The surface covered by this nanobody was a patch of loops and adjoining strands on a ricin B lectin domain-containing protein from Candolleomyces. It offered aromatic and aliphatic side chains, several charged groups and stretches of accessible backbone.

Target sequence: MALVVGKKIITNVQHFNRVADLEGSAVNAPIIGFKRHGQANQIFNFEPTENTQVKISIRVGNQDVYVASVDPSAGAPLRGVDGGVFSLYTVHQRPGEVFKISIESGGRDLFWTLENDAEKTRVTLQPENGGANQLWAPEAV

Starting nanobody sequence: QVQLQESGGGLVQAGGSLRLSCAASGSITDRNPMGWYRQAPGKQREFVAISYIAVLNVAGSVKGRFTISRDNAKNTVYLQMNSLEPEDTAVYYCNVKNLYDVYWGQGTQVTVSA

Backbone model:
């Protein structure tokens, strides 16, 4: 299994004019789809752990916040949280230089999903749908 | 500055097939997604299909009936539409994307008669 490692801007494949973005560069804010500008709140650091799992962090001022899904369920948002809280995500490399990101909940995988291309649409966890809105394209930073 | 030219639309009876083409001019590669959207009268424009590198994906509502393919040498994307139904009647729009902008064609009418 290949890993996405290090600092990336990640673009939604179906909604290609949207990248993952920590809204307002704010602690406890949701992850949204937003137009690319390349600032720190769009730079996600994929930190490998055991197996294929990663911690994912974003720089906010002088600290790193971690993406967390405290009670992951279908439709749940992702948030950048402080205080040493994080979730472990699995990265699934796919053909075409794209990947999916999942977290297990209740014996099933839930995937980072962008449902439409309206600005500030939240990235949510959803069951696998086979669609390109659960595929992300990395850009090294 | 990307220009798009759709073709292949028309009137077809239910159960029939059409093949839409969309040729892009300008400097694009398979790393610029190309795809199809459609808009029926009184409805919002909806996603139909996308091609990006090895990703070839169609909307769930047309899975098994529509297929997208791409000829990178011609910068052309194709939508093969089989088993057409009256609800497939719409203007079909091609697009191409980069990280900042989406470029649209003028659209081609597909009309499926009962």
């Amino acid at each position: 299994m290949a890993l996405v490692v290090g600092k990336k801007i990640i673009t939604n494949v179906q909604h290609f004019n949207r990248v993952a973005d920590l809204e307002g560069s704010a602690v406890n804010a949701p992850i949204i789809g937003f137009k690319r500008h390349g600032q720190a709140n769009q730079i996600f650091n994929f930190e490998p752990t055991e197996n294929t799992q990663v911690k994912i962090s974003i720089r906010v001022g002088n600290q790193d916040v971690y993406v967390a899904s405290v009670d992951p369920s279908a439709g749940a948002p992702l948030r950048g949280v402080d205080g040493g809280v994080f979730s472990l995500y699995t990265v699934h490399q796919r053909p075409g230089e794209v990947f999916k990101i999942s977290i297990e909940s209740g014996g099933r995988d839930l995937f980072w999903t962008l449902e439409n291309d309206a600005e500030k649409t939240r990235v949510t966890l959803q069951p696998e749908n086979g669609g390109a809105n659960q595929l992300w394209a990395p850009e090294a930073v | 500055q990307v220009q798009l030219q759709e073709s292949g639309g028309g009137l077809v009876q239910a159960g029939g097939s059409l093949r839409l083409s969309c040729a892009a001019s300008g400097s694009i590669t398979d790393r610029n997604p190309m795809g199809w959207y459609r808009q029926a009268p009184g409805k919002q424009r909806e996603f139909v299909a996308i091609s990006y590198i090895a990703v070839l994906n169609v909307a769930g509502s047309v899975k098994g009936r529509f297929t997208i393919s791409r000829d990178n040498a011609k910068n052309t994307v194709y939508l093969q539409m089989n088993s057409l139904e009256p609800e497939d009647t719409a203007v079909y729009y091609c697009n191409v994307k980069n990280l900042y902008d989406v470029y649209w064609g003028q659209g081609t009418q597909v009309t499926v008669s009962a």

All structures were predicted, and every binding outcome was computed from their interfaces rather than measured. Residues were numbered sequentially along each chain, without an antibody numbering scheme. Each mutant was built from and compared with the baseline, the best design at that point.

The first mutant carried tyrosine in place of Ile50 and threonine in place of Tyr52, both in CDR2, and glutamate in place of Lys97 in CDR3. Next to the baseline, it was predicted to bind far worse. Ile50 had rested against target Gln14, and Tyr52 against target Val13, Phe16, Val98 and Ala137. Lys97 had touched target Phe16 and hydrogen-bonded to the backbone of Gln14. The mutant could not be placed reliably on the target, and the loss could not be assigned to any one mutation.

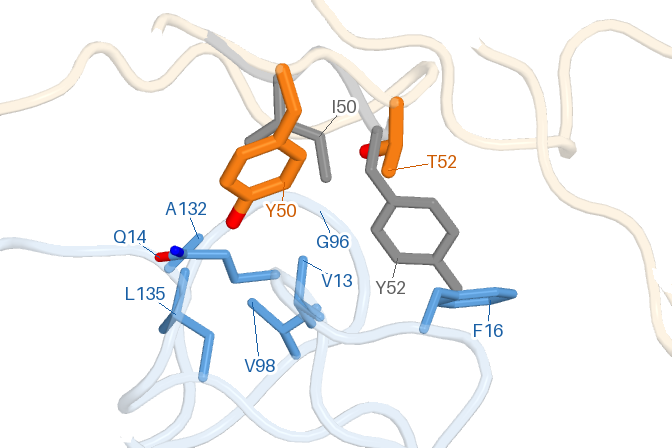
Threonine in place of Tyr52 and tyrosine in place of Ile50, overlaid on the baseline pose near target Val13, Gln14, Phe16 and Val98, with old side chains gray, new ones orange and target residues blue. Throughout, dashed lines are the polar contacts of just the one model drawn; the description keeps to bonds found in a majority of the models.

Arginine in place of Ile53, in CDR2, was predicted to leave binding about the same as the baseline's. Isoleucine had lain against target Gly96 and Glu97, whereas arginine kept the Gly96 contact and formed a salt bridge with Glu97. The new charge pair may only have repaid the cost of desolvating and ordering a long side chain. The mutation was not kept.

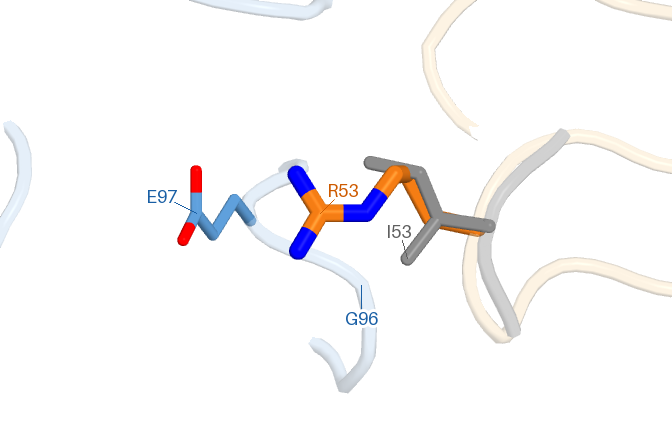
Arginine in place of Ile53, with target Gly96 and Glu97.

There was reason to expect that leucine in place of Tyr52 made binding much weaker. The tyrosine had spanned target Val13, Phe16, Val98 and Ala137, and with leucine no dependable binding geometry emerged. Hydrophobic character alone was apparently insufficient, suggesting that this nonpolar patch suited the reach and flat face of an aromatic ring.

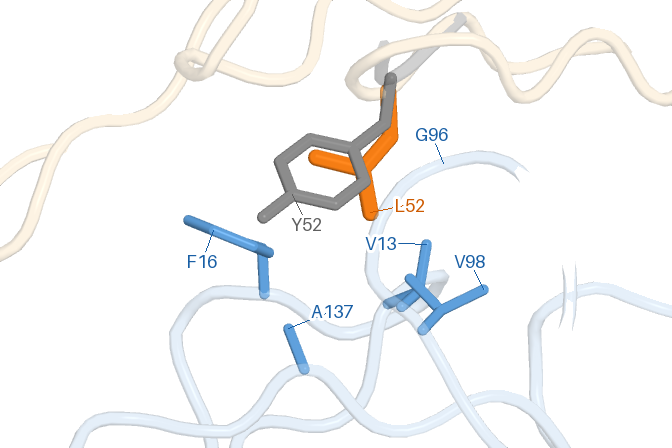
Leucine in place of Tyr52, overlaid on the baseline pose beside target Val13, Phe16, Val98 and Ala137.

Our model estimated that tryptophan in place of Arg31, tyrosine in place of Ile53 and histidine in place of Tyr100, one mutation in each CDR, together greatly diminished binding. Arg31 had formed a salt bridge with target Glu97, Ile53 had touched target Gly96 and Glu97, and Tyr100 had hydrogen-bonded to target Arg36. The new contacts were too uncertain to describe. Losing the salt bridge while adding large rings nearby was a plausible cause, although the mutations were not separated.

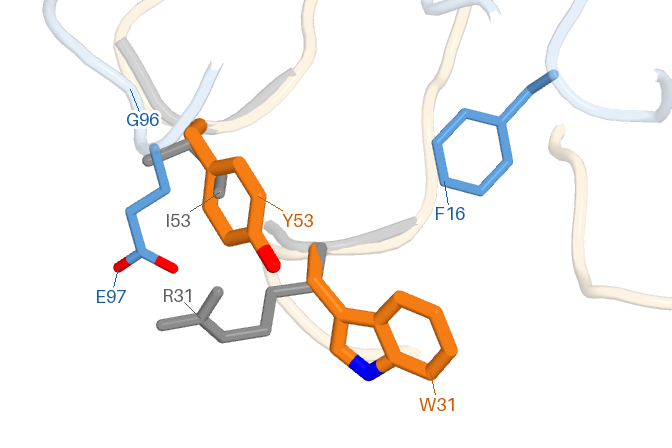
Tryptophan in place of Arg31 and tyrosine in place of Ile53, overlaid on the baseline pose with target Phe16, Gly96 and Glu97.

Next to the baseline, the mutant with glutamate in place of Val55 and proline in place of Tyr100 was modelled as binding far worse. Val55, in CDR2, had nestled against target Val98 and Leu135, while Tyr100 had supplied the hydrogen bond to target Arg36. No trustworthy arrangement of the complex was found. A carboxylate would probably be unwelcome beside those aliphatic residues, and proline could neither reproduce the tyrosine's hydrogen bonding nor leave CDR3 as flexible, so either might have contributed.

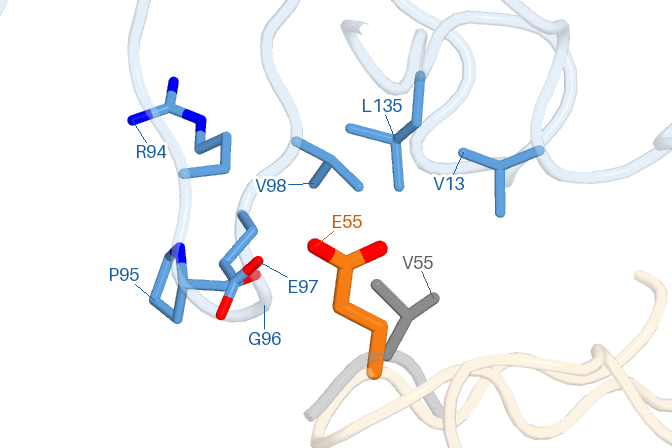
Glutamate in place of Val55, overlaid on the baseline pose near target Val13, Val98 and Leu135.

Against the baseline, glutamate in place of Tyr52 was predicted to leave the nanobody a far poorer binder. The ring that had covered target Val13, Phe16, Val98 and Ala137 was gone, and the nanobody had no well-defined position. Because charged glutamate and nonpolar leucine both fared badly, loss of the tyrosine itself was the simplest shared explanation, and one that also fitted the earlier threonine.

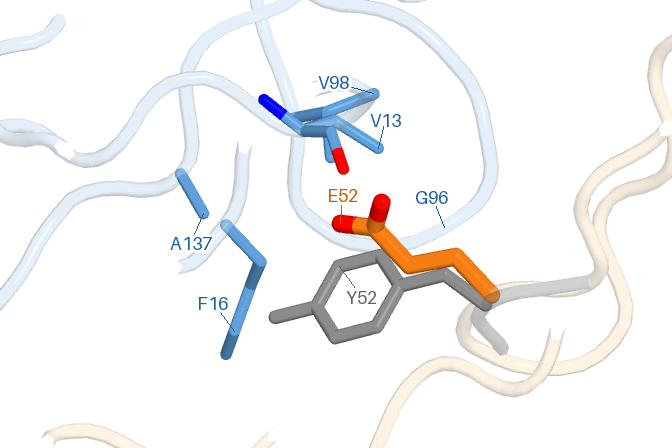
Glutamate in place of Tyr52, overlaid on the baseline pose with target Val13, Phe16, Val98 and Ala137.

There was reason to expect that arginine in place of Asn57, in CDR2, made binding far weaker. Asparagine had hydrogen-bonded to the backbone of target Gly130 and Ala132 and sat against Gly131 and Ala132. The mutant's contacts could not be established. Such a close approach to the main chain probably suited a short polar group and left little room for arginine.

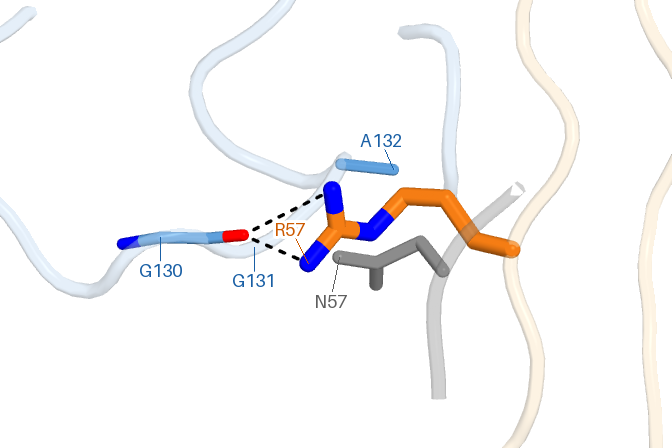
Arginine in place of Asn57, with target Gly130, Gly131 and Ala132.

Our model estimated that glutamine in place of Ile53, tyrosine in place of Asn57 and lysine in place of Val102 sharply diminished binding. Ile53 had met target Gly96 and Glu97, Asn57 the target loop from Gly130 to Ala132, and Val102, in CDR3, target Asn17. No credible docked structure remained. A bulky residue at position 57 echoed the arginine result, but the other mutations could not be excluded as causes.

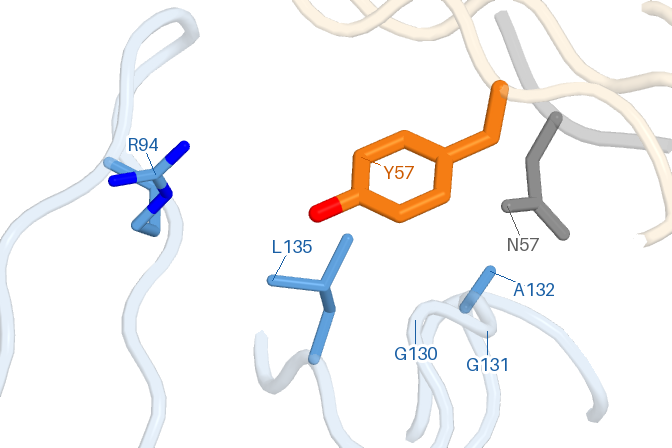
Tyrosine in place of Asn57, near target Gly130, Gly131, Ala132 and Leu135.

Next to the baseline, still the starting design, the mutant with glutamate in place of Ala54 was predicted to bind better. This CDR2 alanine had touched only target Pro95. Glutamate retained that contact, extended to Gly96 and hydrogen-bonded to its backbone. The longer, polar residue seemed to fasten CDR2 more securely to this target loop, where glycine left the main chain easy to approach. The mutant became the baseline.

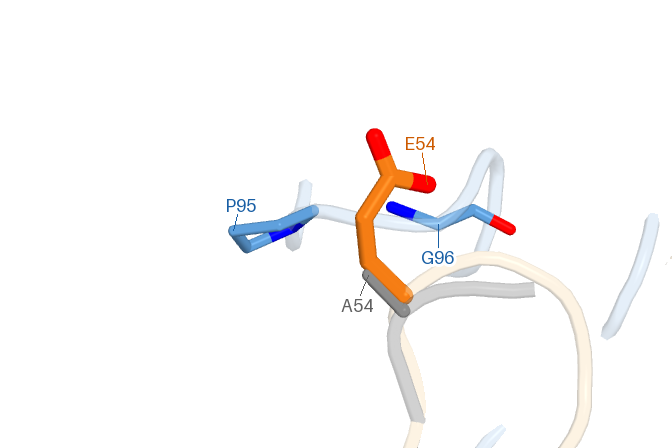
Glutamate in place of Ala54, with target Pro95 and Gly96.

Against this baseline, leucine in place of Ile53, aspartate in place of Asn57 and glycine in place of Leu99 were predicted to yield a better binder. Leu53 preserved the contacts with target Gly96 and Glu97, while Asp57 retained only the hydrogen bond to the backbone of target Ala132. In CDR3, Leu99 had leaned on target Thr11, Phe16 and Arg36, but glycine made no persistent contact.

The nanobody also shifted on the target. Its framework residue Tyr37 gained a hydrogen bond to target His15 and settled against His15 and Asp117, while its Tyr52 withdrew from target Val13, Phe16 and Ala137. The gain may have come from this repositioning, for which no single mutation could be credited. All three were carried forward.

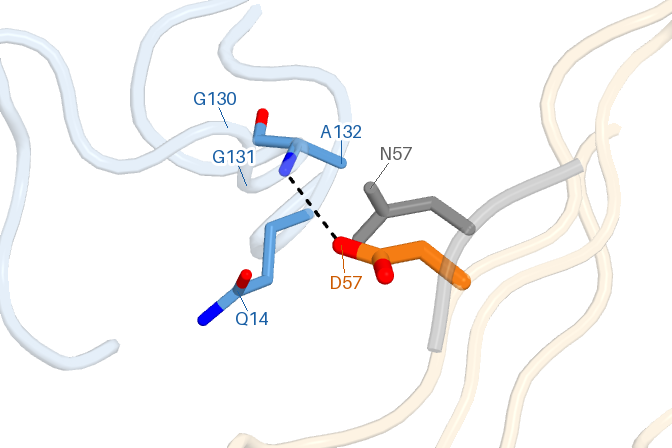
Aspartate in place of Asn57, with target Gln14, Gly130, Gly131 and Ala132.

There was reason to expect that arginine in place of Asp30, alanine in place of Leu53 and isoleucine in place of Val102 made binding weaker. Position 30, in CDR1, had no lasting contact in either form, and Ile102 touched target Phe16 and Asn17 as valine had. Ala53 reached target Gly96 but no longer Glu97. Binder Tyr52 regained target Val13 and Ala137, and binder Val55 picked up target Val98, but Tyr37 lost its hold on target His15 and Asp117. The recovered packing apparently did not offset the losses, and the baseline stood.

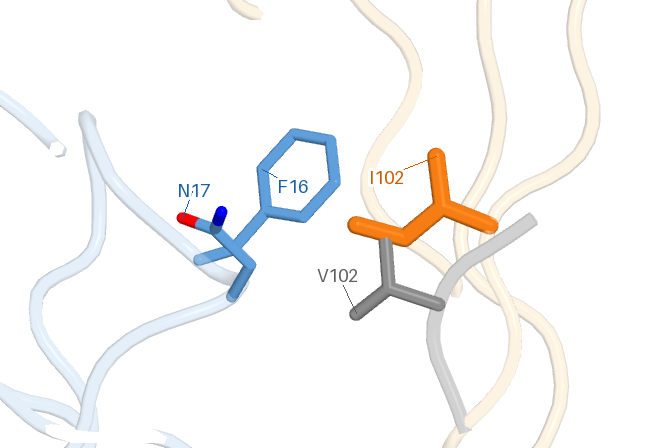
Isoleucine in place of Val102, with target Phe16 and Asn17.

Our model estimated that histidine in place of Gly35, in CDR1, and valine in place of Ile50 greatly diminished binding. Glycine had only grazed target Phe16, whereas histidine pressed against it and hydrogen-bonded to the backbone of Val13 and Gln14. Ile50 had sat against target Val13 and Phe16, but the shorter valine merely brushed Val13 and Ala132. Elsewhere, binder Tyr52 and Lys97 gained contacts with target Phe16, as did binder Asp57 with target Ala132, while Tyr37 again parted from target His15 and Asp117. The added hydrogen bonds seemed to be worth less than the lost Ile50 and Tyr37 contacts.

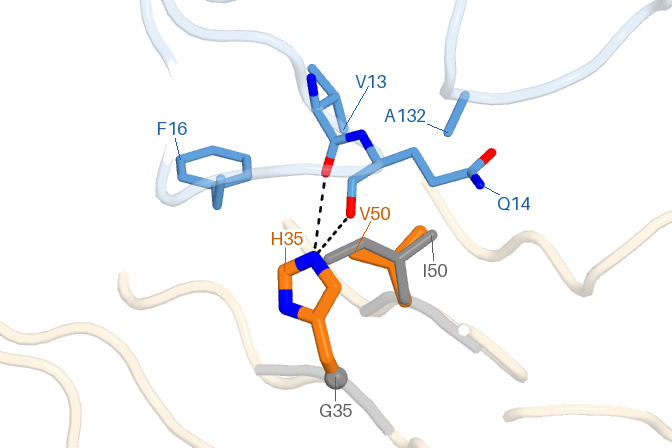
Histidine in place of Gly35 and valine in place of Ile50, with target Val13, Gln14, Phe16 and Ala132.

Next to the baseline, the mutant with arginine in place of both Asp30 and Leu53 and isoleucine in place of Val102 was computed to bind far worse. Arg30 found no stable partner, Ile102 stayed on target Phe16 and Asn17, and Arg53 touched target Gly96 while exchanging leucine's packing on Glu97 for a salt bridge. Binder Tyr52, Val55 and Lys97 gained contacts with target Val13, Val98 and the Phe16 backbone, respectively, but Tyr37 lost target His15 and Asp117. Only position 53 distinguished this mutant from the alanine-containing one, so arginine appeared the poorer choice in this setting. The contacts did not explain why, particularly as arginine had been tolerated in the starting design.

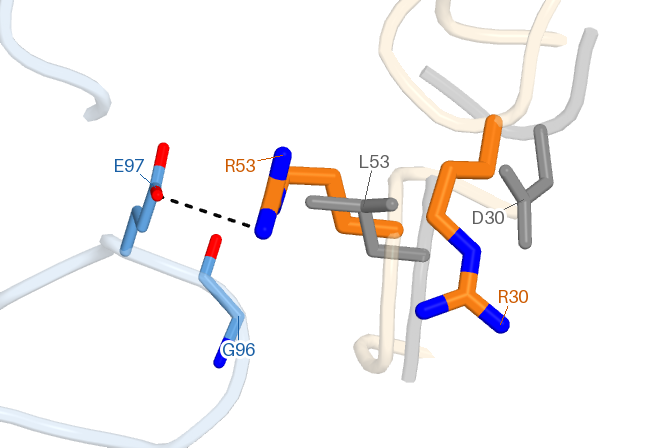
Arginine in place of both Leu53 and Asp30, with target Gly96 and Glu97.

Against the baseline, proline in place of Asp57 and tyrosine in place of Asn95 were predicted to leave a much poorer binder. Asp57 had hydrogen-bonded to the backbone of target Ala132, and Asn95, in CDR3, had adjoined target Phe16. The mutant's placement was unresolved. Proline lacked a polar side chain and tyrosine may have crowded Phe16, but their effects could not be told apart.

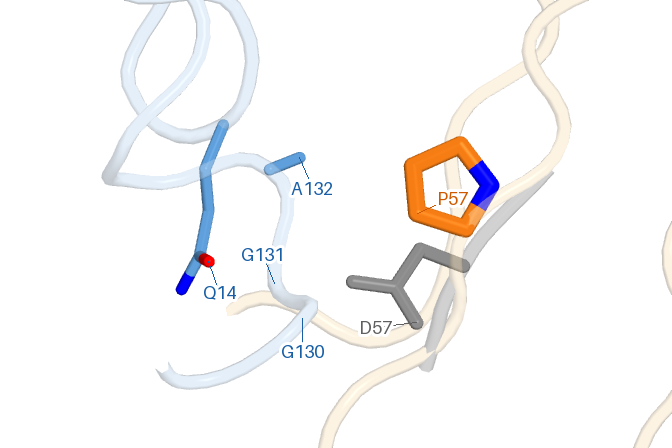
Proline in place of Asp57, with target Gln14, Gly130, Gly131 and Ala132.

There was reason to expect that methionine in place of Val96 and histidine in place of Tyr100, both in CDR3, made binding stronger. Position 96 only skimmed target Phe16 before and after. Tyr100 had by then simply rested against target Arg36, whereas histidine both touched it and formed a hydrogen bond, as a neutral imidazole can with a guanidinium group. Binder Tyr37 added a hydrogen bond to the backbone of target Gln14, and binder Val55 reached target Val13. These additions plausibly explained the gain, although neither mutation was tested alone and His100 had earlier appeared in a poorly performing combination. Both mutations were kept.

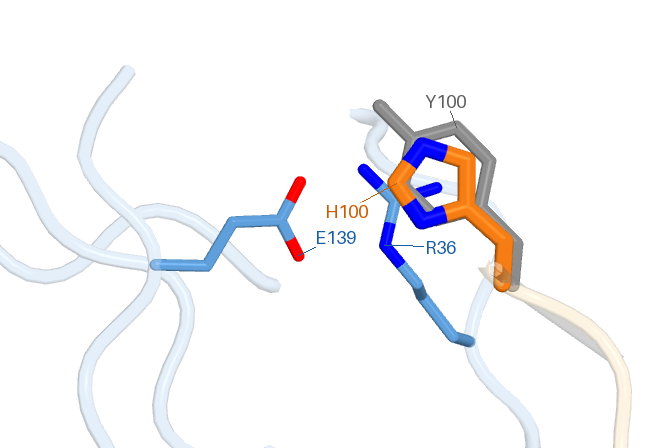
Histidine in place of Tyr100, with target Arg36 and Glu139.

This mutant was the best design overall, with a confidently modelled interface and predicted binding far better than at the start. It differed from the starting nanobody in carrying Leu53, Glu54, Asp57, Met96, Gly99 and His100.

Final nanobody sequence: QVQLQESGGGLVQAGGSLRLSCAASGSITDRNPMGWYRQAPGKQREFVAISYLEVLDVAGSVKGRFTISRDNAKNTVYLQMNSLEPEDTAVYYCNMKNGHDVYWGQGTQVTVSA

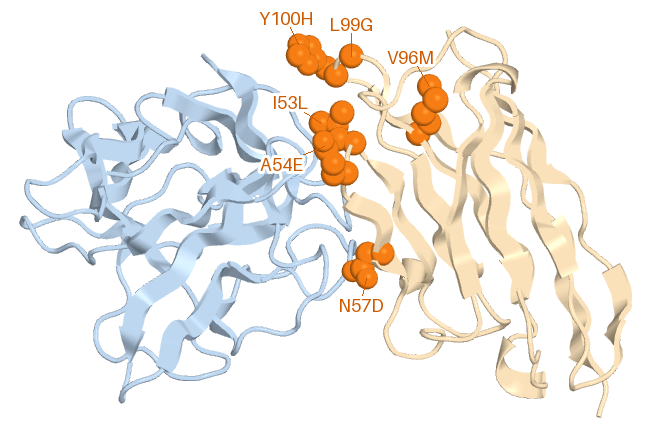
The whole final complex, with the target pale blue, the binder pale orange and side chains that differ from the start as orange spheres.

Overall, the predictions favored a binder that covered target Val13, Phe16, Val98 and Leu135 with largely nonpolar groups. Binder Ile50, Tyr52 and Val55 served this role, with Pro33, Asn95, Lys97 and Val102 also surrounding target Phe16. Along CDR2, the favored residues were tyrosine at 52, a medium-sized aliphatic residue at 53, glutamate at 54 to engage the backbone of target Gly96, and a short polar residue at 57 for the backbone of target Ala132. The best design also paired binder Arg31 with target Glu97, binder Arg45 with target Asp117 (despite nearby target Arg18) and binder His100 with target Arg36, and it needed no side chain at 99. Contact of framework Tyr37 with target His15 and Asp117 tracked with better predicted binding, although Tyr37 itself was never mutated. The predictions disfavored replacing Tyr52 in the starting pose and placing a bulky residue at 57. Less certainly, because the evidence came from combined mutations, they also disfavored a negative charge at 55, proline at 57 or 100, and changes that drew Tyr37 away from the target.